User: The target is a putative secreted protein from Actinophytocola: MTLALPENPATGFRWRLTSPLAVVSDEYFPSGTAPGGAGERVFVLLVAAAGRHEVLAELTRPWESTVKDVRTFVVDAS

The starting binder is a nanobody (VHH): QVQLQESGGGLVQPGGSLRLSCAASGTISSGNTLGWYRQAPGKERELVASITSSGVSLYAESVEGRFTISRDNVKNTLYLQMNSLKPEDTAMYYCRDMNTHSWGQGTQVTVSS

Here is the predicted structure of the unmutated complex.
Amino acid sequence: MTLALPENPATGFRWRLTSPLAVVSDEYFPSGTAPGGAGERVFVLLVAAAGRHEVLAELTRPWESTVKDVRTFVVDAS
Amino acid sequence: QVQLQESGGGLVQPGGSLRLSCAASGTISSGNTLGWYRQAPGKERELVASITSSGVSLYAESVEGRFTISRDNVKNTLYLQMNSLKPEDTAMYYCRDMNTHSWGQGTQVTVSS
Repeated sequence: MTLALPENPATGFRWRLTSPLAVVSDEYFPSGTAPGGAGERVFVLLVAAAGRHEVLAELTRPWESTVKDVRTFVVDAS
Repeated sequence: QVQLQESGGGLVQPGGSLRLSCAASGTISSGNTLGWYRQAPGKERELVASITSSGVSLYAESVEGRFTISRDNVKNTLYLQMNSLKPEDTAMYYCRDMNTHSWGQGTQVTVSS
């Protein structure tokens, strides 16, 4: 399962997941837009168990306690 | 090359429903994850829902229980059933192949009383 979230590394903010599913890939892909433009952080999640799984994504800087953005996703594996 | 074309947008009252479709043409891997994104004026494009080729789905919490993503792997067609629509769902909706990073042109959904 792929989860792609907008990210601008020039700001120092990075997405951090709290996930019951194992994160098997975490890569940044730049956009084709102007310098300083946002690209995407792409996570690949391993879905090994059926059911409903909640994934929390927080946009943070490692040196700050501030959370700039919070997104919650529900993975449904029947 | 994959070409993606959305349809099914329109103007609808709060509480109403719309069904979006996305037709994929060209070469597409049967293993690719497909998704719906939306972008409201003045906001960043956000992931609404995605679905794997095996049928595992992901939803933004804000739409979970109201929207249903589905796909037809034979026709390479992606769907989004949108129920109980709210004004905050107003956005341009984009179909995406999450593996190739290909985007559709978008279809407008407007929810207004």

Where does it sit?

Reply: The structures and binding effects here are a prediction model's plausible guesses, not measurements. Numbering is sequential along each chain, not by an antibody scheme.

The nanobody lies against the target's strands. Binder S57 and Y59 in CDR2 and framework E61 form backbone hydrogen bonds with target D76, V74 and T72, respectively. Binder L47, T52, V56, L58 and A60 cover a hydrophobic patch that includes target M1, L3, F73 and V75. Salt bridges join framework E64 to target R52, and CDR3's R96 to target E40.

User: Binder L58 rests against target M1, L3, F73 and V75, while Y59 pairs with target V74. What does L58W+Y59I do?

Reply: It ranks far worse than the start, with no reliable pose. Tryptophan may be too bulky for leucine's place, though this variant alone cannot separate the mutations.

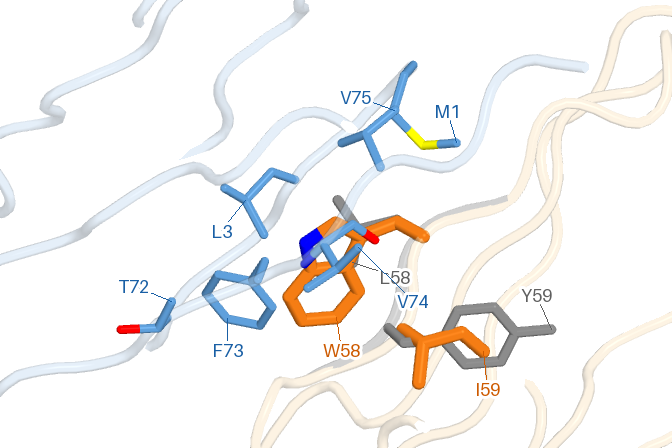
L58W+Y59I laid onto the starting pose near target M1, L3, F73 and V75, with old side chains gray, new ones orange and target residues blue. Throughout, dashed lines are the polar contacts of just the one model drawn; some don't hold up in repeat predictions, and the text doesn't count them.

User: And Y59I alone, at that backbone contact with target V74?

Reply: It ranks better and becomes the parent sequence, the basis for further mutation and comparison. The backbone bond persists, so the contacts don't explain the gain. The result does implicate L58W in the previous loss.

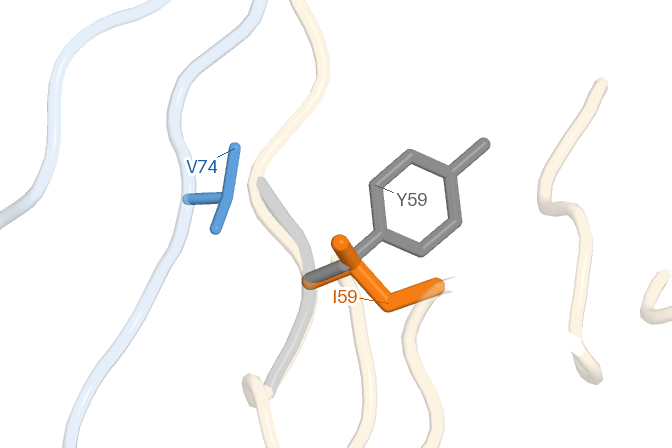
Y59I beside target V74.

User: Binder S57 pairs with target D76, next to L58 on the hydrophobic patch. How does S57G+L58Y fare?

Reply: It scores far below the parent sequence and cannot be placed with confidence. Glycine may loosen the paired strand, and tyrosine may crowd the patch.

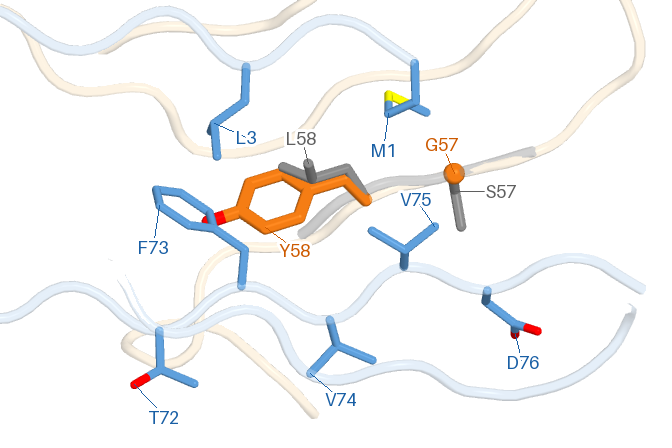
S57G+L58Y laid onto the parent's pose near target M1, F73, V75 and D76.

User: What about S57D+R96Y, changing the residues that meet target D76 and E40?

Reply: Predicted affinity is far lower, and no dependable pose emerges. Aspartate could repel target D76, while tyrosine cannot form a salt bridge with target E40. Either could contribute.

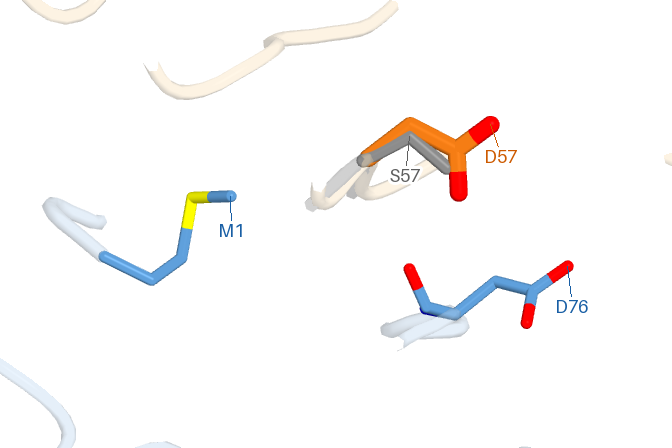
S57D laid onto the parent's pose beside target M1 and D76.

User: In the parent sequence, CDR2's T52 only grazes target M1. What happens with T52V?

Reply: It ranks about the same, so T52 stays. Valine does settle against target M1, but replacing a hydroxyl with a methyl apparently adds little here.

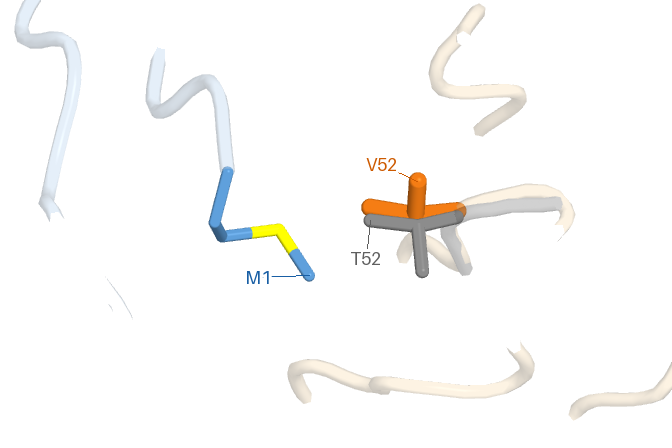
T52V beside target M1.

User: How about S57M+L58E, at the backbone link to target D76 and the leucine on the patch?

Reply: This variant comes out far behind in the prediction, its placement uncertain. Burying a charged glutamate among hydrophobic side chains is probably costly, though methionine's share is unknown.

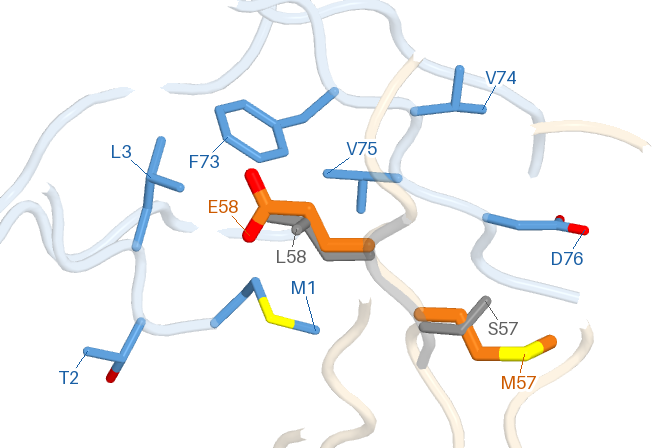
S57M+L58E laid onto the parent's pose near target M1, L3, F73, V75 and D76.

User: And S57T+L58Y at those same contacts?

Reply: It ranks far lower, again without a trustworthy pose. Threonine is a mild replacement for serine, and both variants containing L58Y fall sharply, so suspicion rests on the tyrosine.

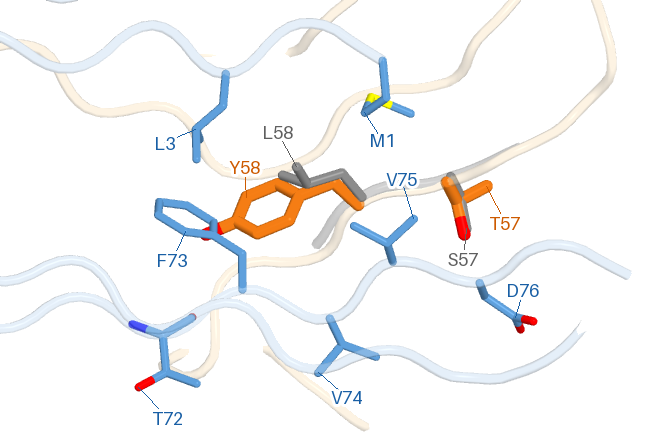
S57T+L58Y laid onto the parent's pose near target M1, F73, V75 and D76.

User: L58V+R96V changes the patch contact and the salt bridge to target E40. Where does it rank?

Reply: Far below the parent sequence, with no clear binding arrangement. Valine may reach the patch poorly from position 58, and it removes the charge at 96. The two effects cannot be separated.

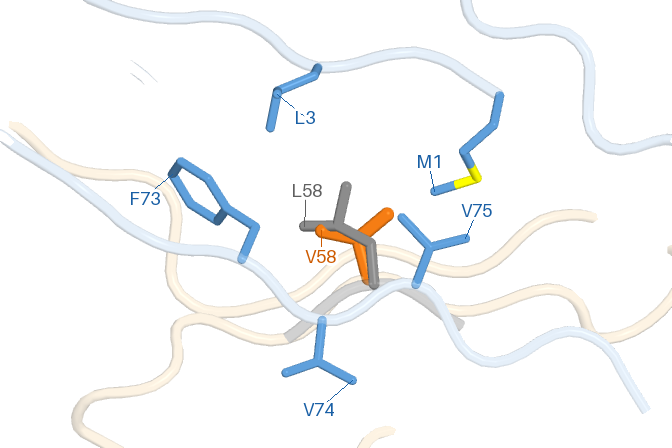
L58V beside target M1, L3, F73, V74 and V75.

User: What does S57F do alone, where serine pairs with target D76?

Reply: It scores about level with the parent sequence and is not kept. The backbone bond remains, and the ring lies against target D76. Position 57 seems to have room for bulk, probably because the pairing uses its main chain.

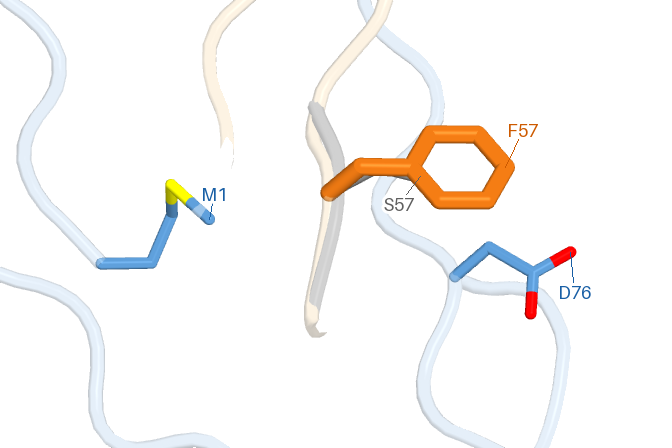
S57F beside target M1 and D76.

User: And L58F+R96K, replacing the leucine on the patch and the arginine at target E40?

Reply: It ranks far worse, and its pose is unresolved. Keeping hydrophobicity and charge is apparently insufficient: the ring may fit poorly, or lysine may miss arginine's geometry.

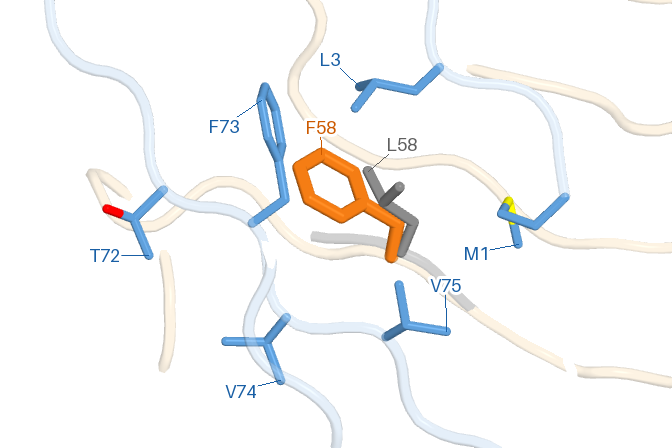
L58F laid onto the parent's pose near target M1, L3, F73 and V75.

User: Binder S57 pairs with target D76, while H101 in CDR3 has no consistent target contact. What about S57R+H101R?

Reply: Predicted affinity is higher, and this becomes the parent sequence. R57 keeps the backbone bond, and R101 reaches target F29. That added contact may help, as may positive charge near target D76, although no salt bridge appears there. Neither mutation can take sole credit.

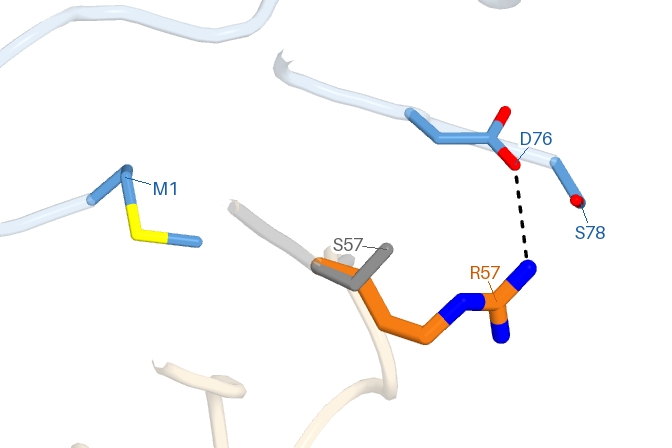
S57R beside target M1, D76 and S78.

User: CDR2's S50 lightly brushes target M1 and T2, and R57 pairs with target D76. How does S50F+R57H do?

Reply: It scores far below the parent sequence, with no convincing placement. A large ring at 50 may collide with the start of the target chain, though losing arginine could also matter.

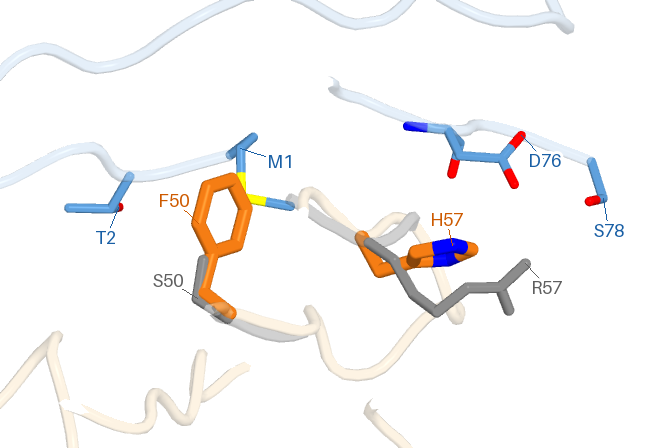
S50F+R57H laid onto the parent's pose near target M1, T2 and D76.

User: What about R57K+I59E, at the backbone bonds to target D76 and V74?

Reply: It ranks lower. Both bonds survive, but the parent's salt bridge between framework E46 and target R71 disappears. Glutamate may suit a strand beside target V74 and D76 less well than isoleucine, though its effect is not isolated.

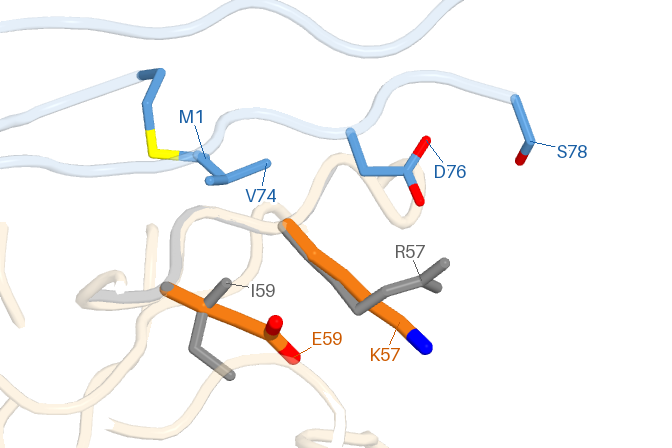
R57K+I59E beside target M1, V74, D76 and S78.

User: Binder R96 forms the salt bridge with target E40. What does R96I do?

Reply: It comes out behind in the prediction. I96 makes no lasting contact, and binder E46 loses its bridge to target R71. New hydrogen bonds, from binder Y37 to target E40 and from binder R45 to the backbone of target P35 and A38, apparently fail to compensate. Position 96 seems to need a side chain that engages target E40.

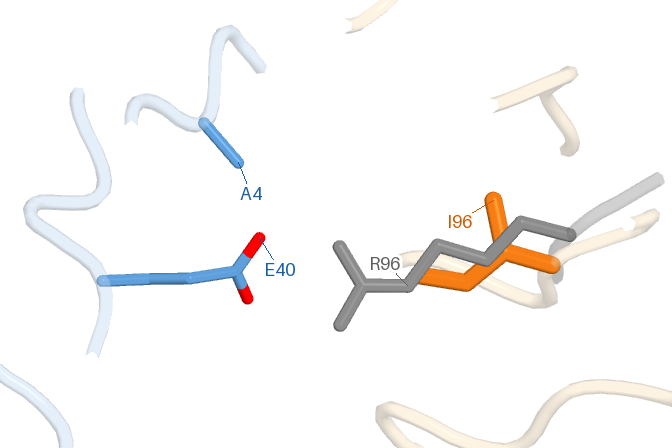
R96I beside target A4 and E40.

User: And R57A+L58F, at the pairing with target D76 and the neighboring patch?

Reply: Predicted affinity is much lower, and the pose is unreliable. L58F now appears in two large losses with different partners, suggesting that the ring is the problem.

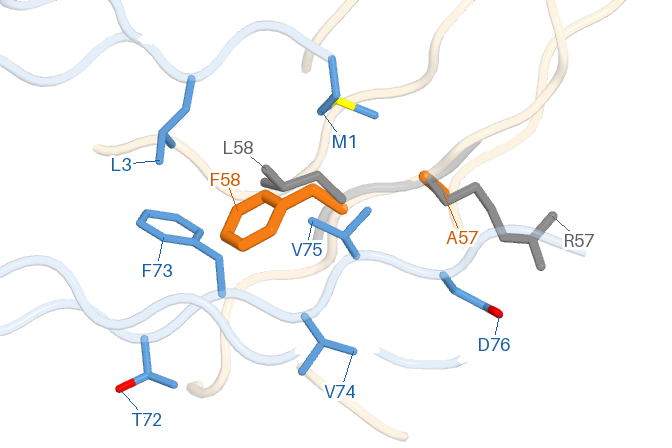
R57A+L58F laid onto the parent's pose near target M1, F73, V75 and D76.

User: Binder I59 pairs with target V74, and R96 bridges to target E40. How does I59Y+R96H compare?

Reply: It ranks higher and becomes the parent sequence. Y59 keeps the backbone bond, while H96 both hydrogen-bonds to target E40 and rests against it. Binder Y37, L47 and M98 gain contacts with target P6, L5 and L3, respectively. The shorter histidine may let the surfaces settle closer. Restoring Y59 reverses an earlier gain, which hints that H96 is responsible, but no variant isolates it.

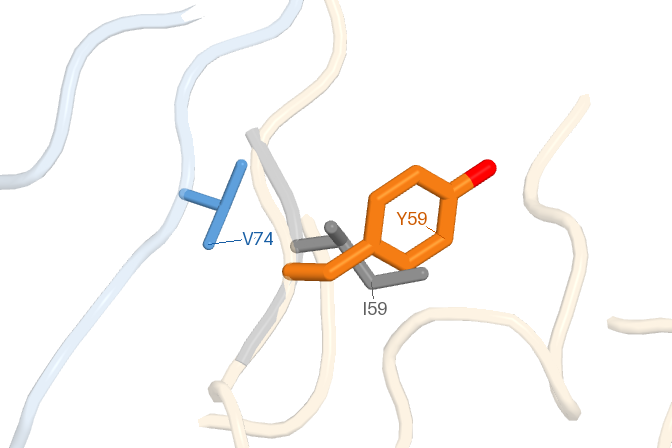
I59Y beside target V74.

User: Binder R101 lies against target F29. What happens with R101V?

Reply: It scores below the parent sequence. Valine loses target F29 and only skims target E40. Binder M98 also loses target L3, although binder E46 gains packing against target R71. Arginine's reach probably matters here.

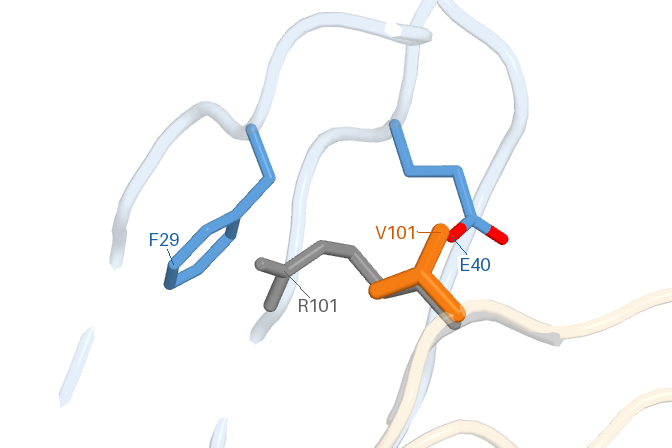
R101V beside target F29 and E40.

User: Binder L58 now touches target M1, F73 and V75, and Y59 pairs with target V74. What about L58F+Y59W?

Reply: It ranks far worse. F58 touches target M1, L3, L45 and V75 but no longer F73. W59 keeps the backbone bond and lies against target V74 and D76. Binder E46 gains packing against target R71, but binder V56 loses target V47 and A77, and binder E64 loses target V74. The larger rings may make their own contacts at their neighbors' expense.

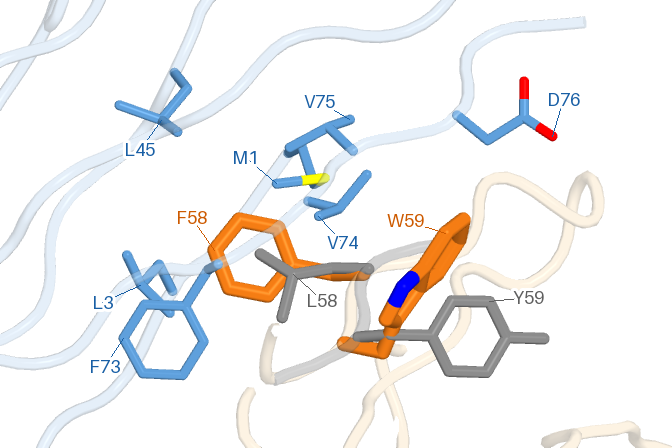
L58F+Y59W beside target M1, L3, L45, F73, V74, V75 and D76.

User: Which design ranks highest overall?

Reply: The one carrying S57R+R96H+H101R, with position 59 back at its original tyrosine. It ranks far better than the start, and its predicted interface is confident.

Its sequence is: QVQLQESGGGLVQPGGSLRLSCAASGTISSGNTLGWYRQAPGKERELVASITSSGVRLYAESVEGRFTISRDNVKNTLYLQMNSLKPEDTAMYYCHDMNTRSWGQGTQVTVSS

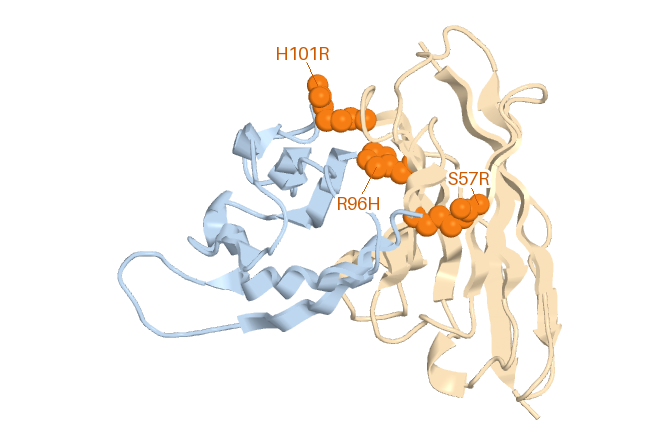
The whole final complex, with the target pale blue, the binder pale orange and side chains that differ from the start as orange spheres.

User: What does this target want from a binder?

Reply: The predictions favor backbone pairing from binder positions 57, 59 and 61 to target D76, V74 and T72, with leucine at 58 on target M1, F73 and V75. Every variant replacing that leucine, whether with an aromatic, smaller or charged residue, ranks far worse, although each carries a second mutation. Its neighbors are more tolerant: 57 accepts serine, phenylalanine or arginine, and 59 accepts isoleucine or tyrosine.

Around this strand, the favored design keeps binder L47, T52, V56 and A60 on the hydrophobic patch, binder Y37 and M98 along the target's first strand, and binder E46 and E64 opposite target R71 and R52. Of these, only position 52 is varied. In CDR3, the predictions favor a polar partner for target E40 at 96, histidine in the best design, and a long side chain such as arginine at 101 to reach target F29.

They argue against replacing L58, against isoleucine at 96 and against valine at 101. Less certainly, because the evidence comes from paired mutations, they also disfavor bulk at 50 and acidic residues at 57 or 59.